# Side-chain swaps in a minibinder against a Teladorsagia circumcincta protein

The target was a polysaccharide biosynthesis domain-containing protein from Teladorsagia circumcincta, possibly a single domain of it.

Target sequence: MNLLMCCDTRVLRLNKLQDVIHASFRNTFPDLDVHKVTEVELKHGGMKEKWHDFCESFKEVVEDYSLGTLMRIEACKGYSEENTVVVPKIIYLAVEIARNVEGINEKLKAEYSEDHRKNGAQL

Starting binder sequence: SLDVENMSLEELVEEQRSFPLDEDEFDASREQHRLLLRLYRRFAEEVGVSINDVPYEDVFEYIAERAQ

Folding the sequences together gives this model.
Amino acid sequence: MNLLMCCDTRVLRLNKLQDVIHASFRNTFPDLDVHKVTEVELKHGGMKEKWHDFCESFKEVVEDYSLGTLMRIEACKGYSEENTVVVPKIIYLAVEIARNVEGINEKLKAEYSEDHRKNGAQL
Amino acid sequence: SLDVENMSLEELVEEQRSFPLDEDEFDASREQHRLLLRLYRRFAEEVGVSINDVPYEDVFEYIAERAQ
Repeated sequence: MNLLMCCDTRVLRLNKLQDVIHASFRNTFPDLDVHKVTEVELKHGGMKEKWHDFCESFKEVVEDYSLGTLMRIEACKGYSEENTVVVPKIIYLAVEIARNVEGINEKLKAEYSEDHRKNGAQL
Repeated sequence: SLDVENMSLEELVEEQRSFPLDEDEFDASREQHRLLLRLYRRFAEEVGVSINDVPYEDVFEYIAERAQ
């Protein structure tokens, strides 16, 4: 019997590509803090080369992979000039996928520990 | 020089497609940055939501729909 995590995890309805992107991202950057991603995380200390290898692996897979797009520097803030940087689409996707998957999982852990949403019921 | 303040959402989306970034040299100009900010703001105003409230896999579809 398959265990379904329906209704509260829209990430689980993402296509296979998003799962591949997330797995590849964390294989390449196991410790990168996705809550705040600055020029340091993008370009310094060998990071530019790591991002190059990551992006190259999706060149033939992600449509318009290099399209310039806005990425928020801090996940908890909005799209302002001070909180955005322009990145290739594939980098934006990798970071936002990680923010969504990892942030949702952290919320579910906290809520389950507080024993509030389900109160012993499976849903 | 582009007048991003007077561009329609469709014009902004088309202009965004004119600067694909090389993953090795993704240094955007300040003009490109401001164009994208204007695009996102126009998108949010037009659809009545923040782009952050839309599932990220749908973001590019929403923008592309406005380009037509």

The site centred on the target's strands at G68–L70 and T84–P88, bordered by loops carrying L67, Y79 and E81 and helices carrying K43, K48 and Y92. The 68-residue binder met it with three helices and their connecting loops. All structures and binding outcomes described here were computed, not measured. Each mutant was built on, and compared with, the best design so far, called the baseline.

## The flanks of the interface

The first swap, P20E, replaced a proline in the binder's first helix that only grazed target S66, L67 and G68. With P20E, the predicted affinity rose, and the mutant became the baseline. The contacts did not explain the gain: the glutamate lay near the like charge of target D64, and binder Q16 lost a hydrogen bond.

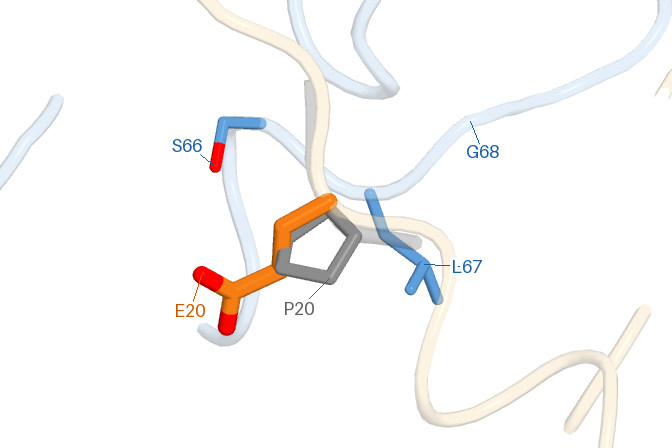
P20E beside target S66, L67 and G68, with the old side chain gray, the new one orange and target residues blue. The close-ups each come from a single predicted structure, whose polar contacts are dashed; the text goes by what most predictions agree on, which may be fewer bonds.

Y56Q altered a third-helix tyrosine that hydrogen-bonded to target Q18 and packed against Y92, E96, I97 and N100. When it was introduced, the modelled complex was weaker. Glutamine kept only a backbone hydrogen bond to target Y92, suggesting that the ring's broad surface mattered.

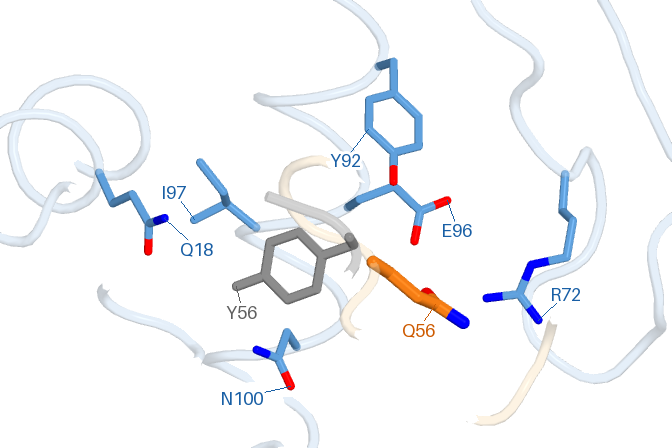
Y56Q with target Q18, Y92, E96, I97 and N100.

E25P, Q32H and N52D came together. Binder E25 had formed a salt bridge with target K48, Q32 had no steady contact, and N52 skimmed target Y79. The trio appeared favorable to predicted binding and was carried forward. The binder shifted: P25 packed against target G68 and P88, D52 hydrogen-bonded to the backbone of target Y79, and H32 remained free. Binder F26 gained contacts with target K43 and K48. Proline may have stiffened the loop usefully, but no swap could be credited alone.

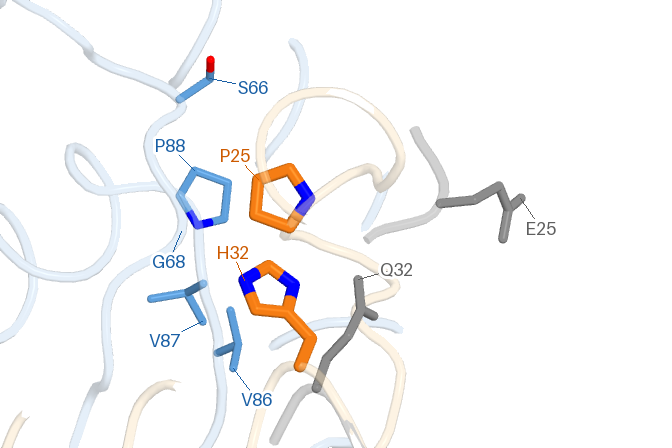
E25P and Q32H near target G68, V86 and P88, with the old binder laid onto the new pose.

## The binder's first loop and its neighbouring helices

P25Y, H33A and L36N changed three binder residues facing the target's strands. P25 had touched target G68 and P88, H33 had hydrogen-bonded to T84, and L36 had covered L70 and V86. With these swaps, the computed affinity fell sharply. No reliable binding arrangement emerged, perhaps because several supports were removed at once.

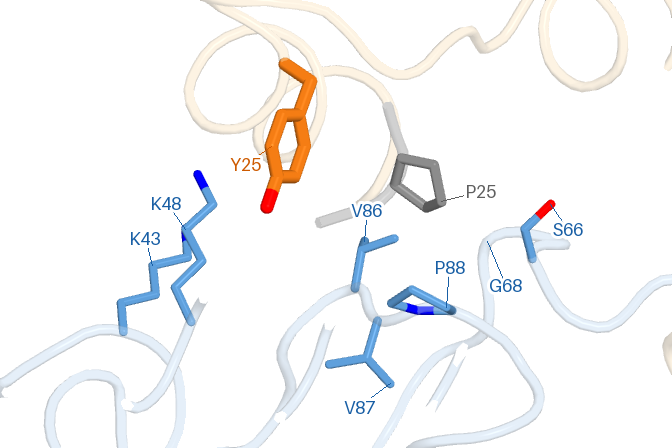
P25Y near target G68 and P88, with the mutant laid onto the earlier design's pose.

E20A shortened the binder glutamate, which by now rested against target L67. When it was introduced, the predicted complex was weaker. Alanine hardly reached L67, so glutamate's longer side chain probably supplied useful packing.

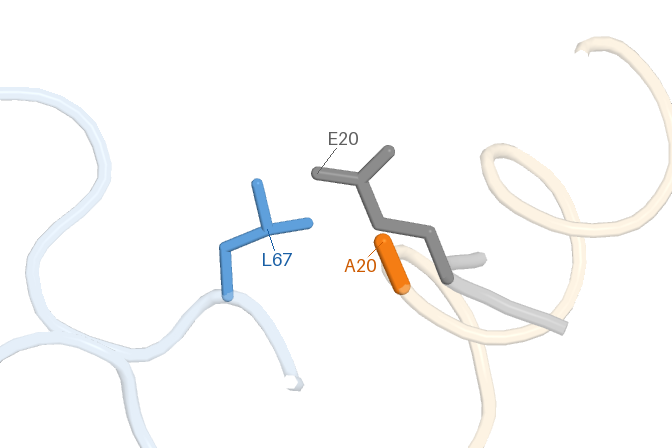
E20A beside target L67.

L36V trimmed the second-helix leucine lying across target L70 and V86. In the model, this swap was strongly unfavorable to binding. Valine held L70 but lost V86. Being shorter and less suited to helices, it probably could not bridge the two hydrophobic residues.

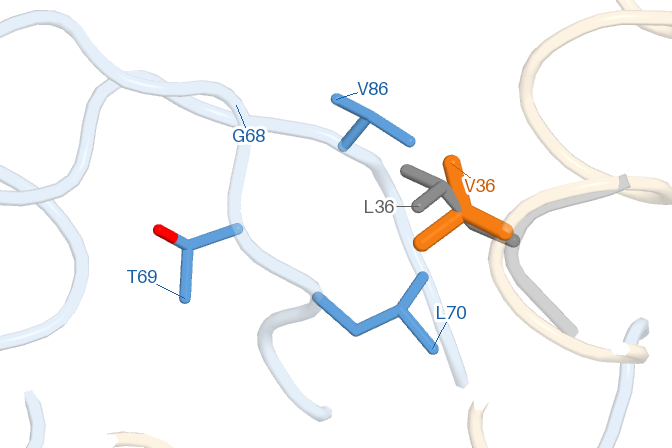
L36V with target G68, T69, L70 and V86.

P25S replaced the loop proline that sat against target G68 and P88. With serine there, the predicted affinity dropped steeply. S25 made a backbone hydrogen bond to target K43, but the binder shifted and its F26 lost contacts with target L42 and K43. This suggested that the rigid proline helped position its neighbour.

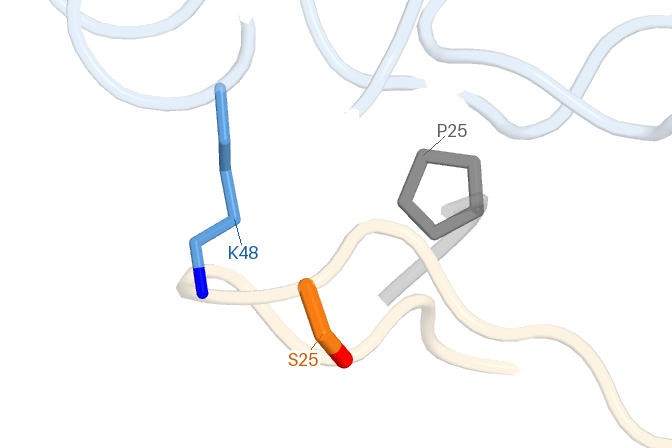
P25S near target K48, with the old binder laid onto the new pose.

## The faces around target L70 and Y92

L37M, Y40F and Y56Q were combined next. Binder L37 had packed against target L70, S80 and E81, Y40 against L70 and Y79, and Y56, since the pose changed, against T69, K89, Y92 and L93. With all three introduced, the modelled complex was weaker. M37 additionally reached target T84, F40 lost Y79, and Q56 traded most of the packing for hydrogen bonds, possibly a poor exchange.

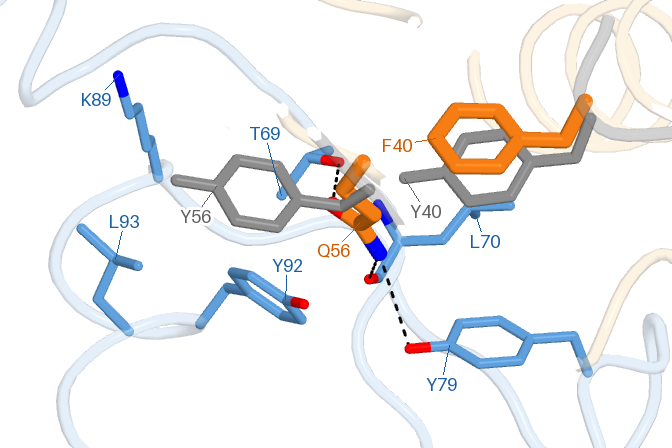
Y56Q and Y40F with target T69, L70, Y79, K89, Y92 and L93.

Y56F removed only the hydroxyl from the binder tyrosine spanning target T69, K89, Y92 and L93. It seemed unfavorable to predicted binding. Phenylalanine touched Y92 alone, so the hydroxyl may have helped seat the ring, although it had shown no hydrogen bond to the target in the baseline.

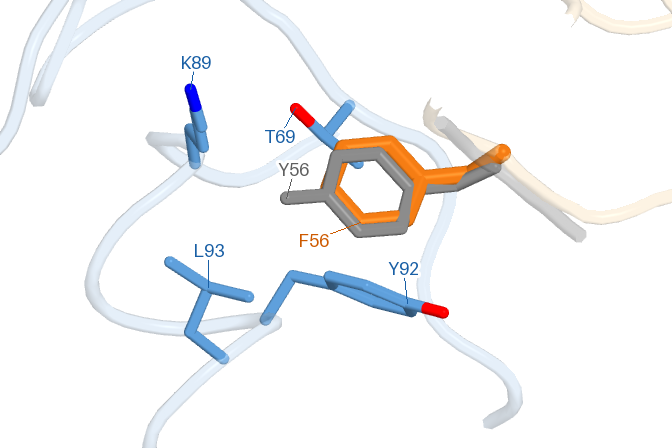
Y56F with target T69, K89, Y92 and L93.

E20P, L36F and Y40F altered the binder's contacts with target L67, with L70 and V86, and with L70 and Y79, respectively. With this set, the computed affinity fell greatly. Both phenylalanines kept their partners, but P20 lost its hold, the binder moved, and its F26 left target W51 and P88. Extra bulk at position 36 may have contributed to the displacement.

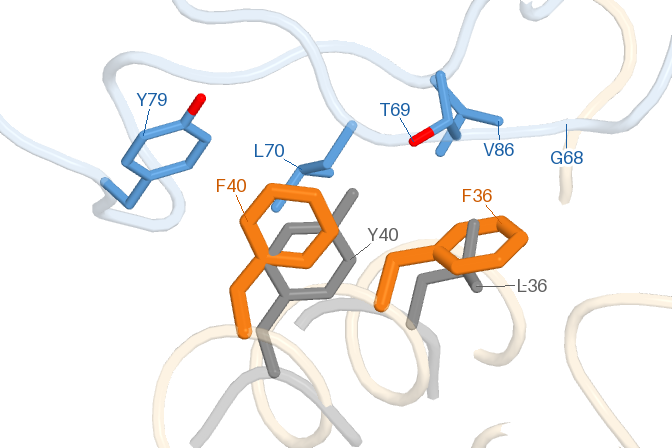
L36F and Y40F with target G68, L70, Y79 and V86.

## Along the target's strands and adjoining helices

Q16I, H32L and L37M changed a binder glutamine that brushed target L67, a histidine without steady contacts, and the leucine against target L70, S80 and E81. When they were introduced, the predicted complex was much weaker. L32 gained target V86, M37 kept its partners, and I16 stayed peripheral. Binder H33 lost its hydrogen bond to the backbone of target T84, hinting that the added hydrophobic contact disturbed the existing fit.

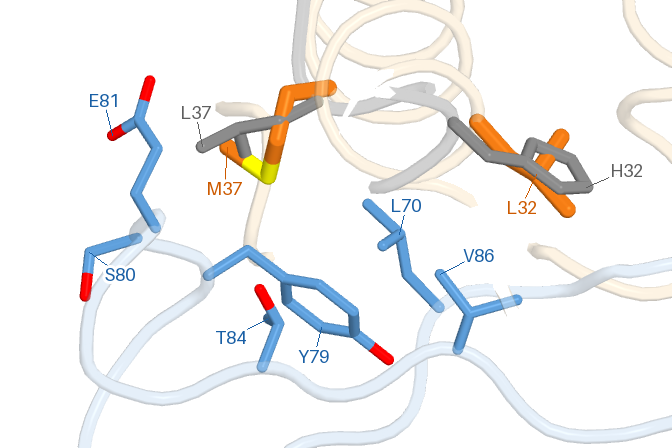
L37M and H32L with target L70, S80, E81 and V86.

P25W, F26Q and Y40G replaced three binder rings. P25 had touched target G68 and P88, F26 had nestled among L42, K43, K48, W51, P88 and I91, and Y40 had covered L70 and Y79. The combination appeared highly unfavorable to modelled binding. In a shifted pose, W25 took over most of F26's pocket, Q26 held only target K48, and G40 made no steady contact. Refilling the pocket from next door apparently could not offset the losses.

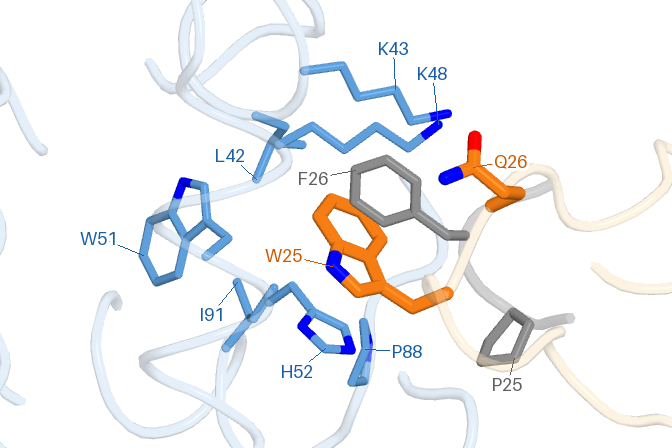
P25W and F26Q with target L42, K43, W51, P88 and I91, with the old binder laid onto the new pose.

Y56Q was then made alone in the current baseline, where the tyrosine lay against target T69, K89, Y92 and L93. With this swap, the predicted affinity fell. Glutamine hydrogen-bonded to target Y79 and the L70 backbone but lost T69, K89 and L93. Polar bonds, which must compete with water, probably did not repay the lost packing.

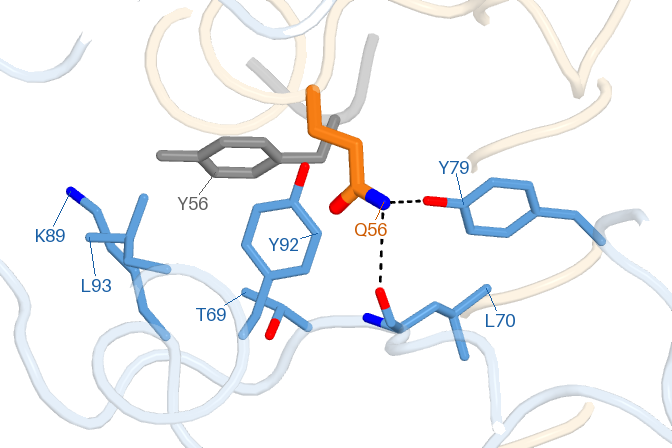
Y56Q with target T69, L70, Y79, K89, Y92 and L93.

L21A, L37M and Y56N changed a binder leucine with no steady contact, the leucine against target L70, S80 and E81, and the same tyrosine. When these were introduced, the computed complex was weaker. A21 remained free and M37 added target T84. N56 hydrogen-bonded to target L70 and Y92 but packed only against Y92, consistent with a cost for losing the tyrosine.

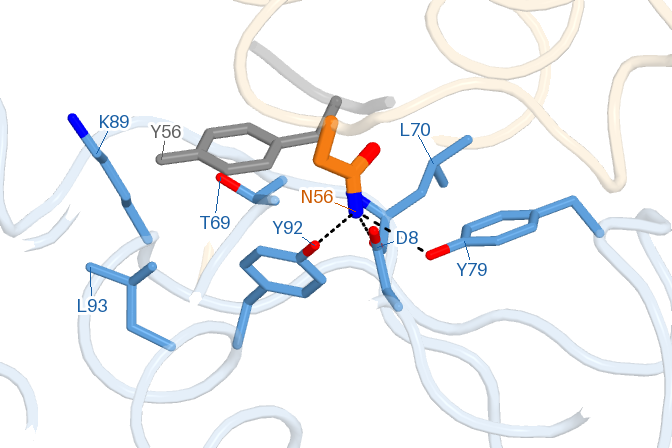
Y56N with target T69, L70, K89, Y92 and L93.

## From the target's Y79–E81 loop to L67 and P88

L37A, Y40F and F60M altered the two binder residues sharing target L70 and the phenylalanine on target L67. Together they seemed very unfavorable to predicted binding. A37 retained only target E81, F40 kept L70 and Y79, and M60 merely grazed L67 and T69. Thinner hydrophobic cover was a likely cause.

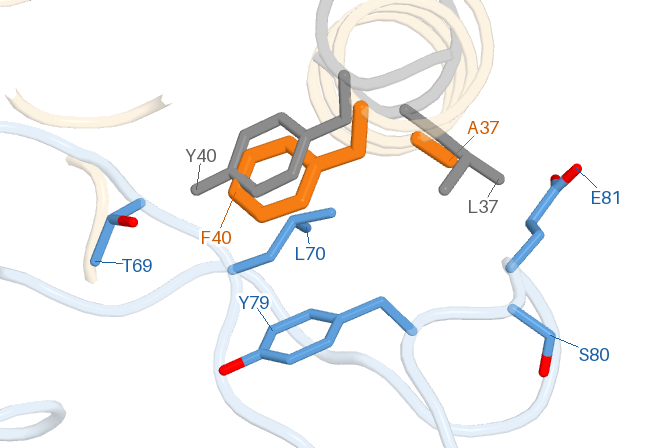
Y40F and L37A with target L70, Y79, S80 and E81.

Y40F, Y56T and F60Y changed the binder aromatics facing target L70 and Y79, the Y92 patch, and L67, respectively. With these swaps, the modelled affinity declined. F40 kept its partners, and Y60 added hydrogen bonds to the backbone of target G68 and T69. T56 hydrogen-bonded to target Y79 and Y92 but packed only against Y92, which may have outweighed those gains.

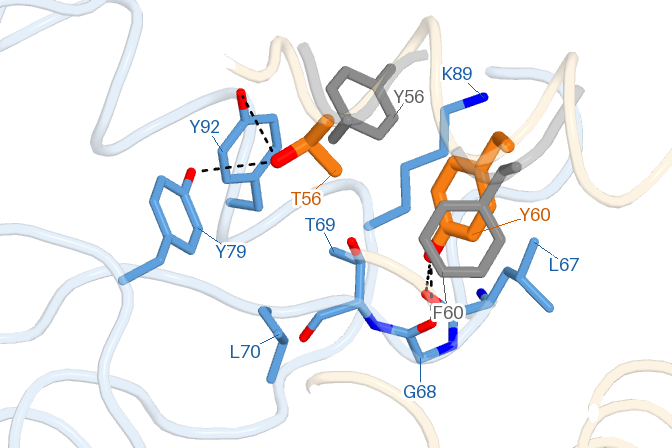
Y56T and F60Y with target L67, G68, T69, Y79 and Y92.

H33L, Y40V and D52V replaced the binder histidine bonded to target T84, the tyrosine on L70 and Y79, and the aspartate bonded to the Y79 backbone. When they were introduced, the predicted complex was far weaker. L33 still packed against target E81 and V86, V40 lost L70, and V52 touched only G78. The loss of hydrogen bonds at both 33 and 52 plausibly contributed.

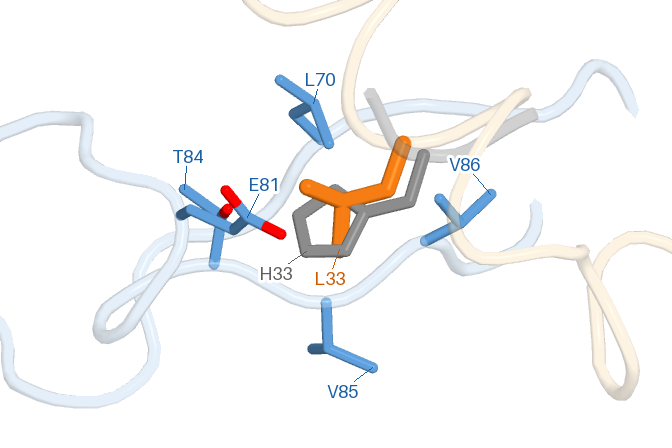
H33L with target E81, T84 and V86.

F26A, R30K and F60Y changed the binder phenylalanine in the pocket by target W51, the arginine paired with target E81, and the phenylalanine on target L67. In the model, the set was strongly unfavorable to binding. A26 packed only against target P88, K30 lost the salt bridge, and Y60 touched target D64, L67 and K89. The emptied pocket and broken ion pair were both likely costs.

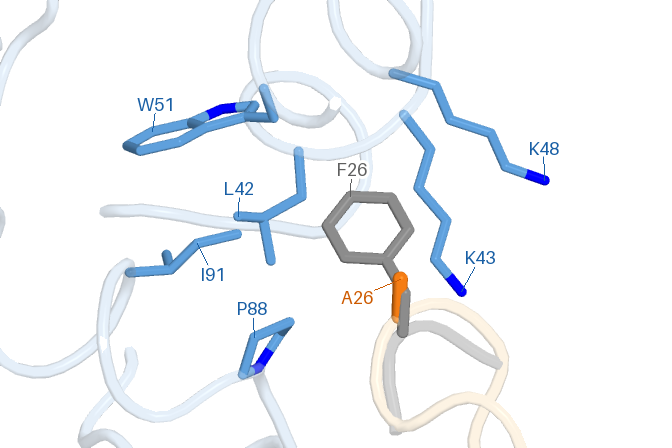
F26A with target L42, K43, K48, W51, P88 and I91.

## What the target wants from a binder

The best design overall carried P20E, E25P, Q32H and N52D. It was predicted to bind far better than the starting binder, with a confidently modelled interface.

Final binder sequence: SLDVENMSLEELVEEQRSFELDEDPFDASREHHRLLLRLYRRFAEEVGVSIDDVPYEDVFEYIAERAQ

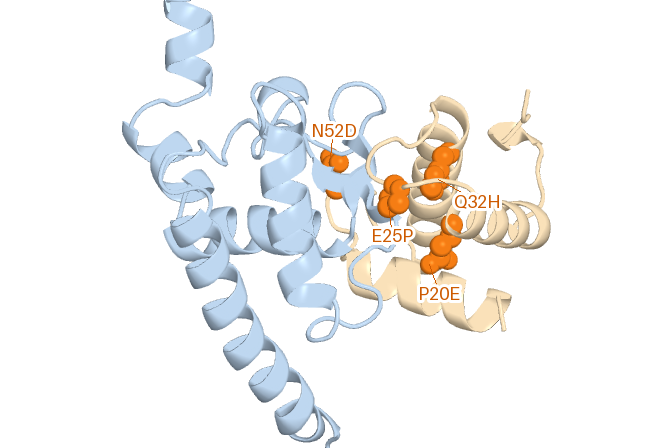
The final complex, with the target pale blue, the binder pale orange and side chains that differ from the start as orange spheres.

Single swaps gave the clearest guidance. The predictions favored binder glutamate at 20 against target L67, proline at 25 against G68 and P88, leucine at 36 across L70 and V86, and tyrosine at 56 against the Y92 patch.

Less directly, combined swaps favored keeping binder F26 in the pocket by target W51, and L37, Y40 and F60 over target L70, Y79 and L67. Around this packing, the preferred design placed binder H33 at target T84 and D52 at the Y79 backbone, with D27 pairing with target K43 and K48, and R30 and R34 with target E81.

The predictions argued against shrinking the packing residues, loosening the loop at 25, or exchanging the tyrosine at 56 for a smaller polar side chain, even one that made new hydrogen bonds.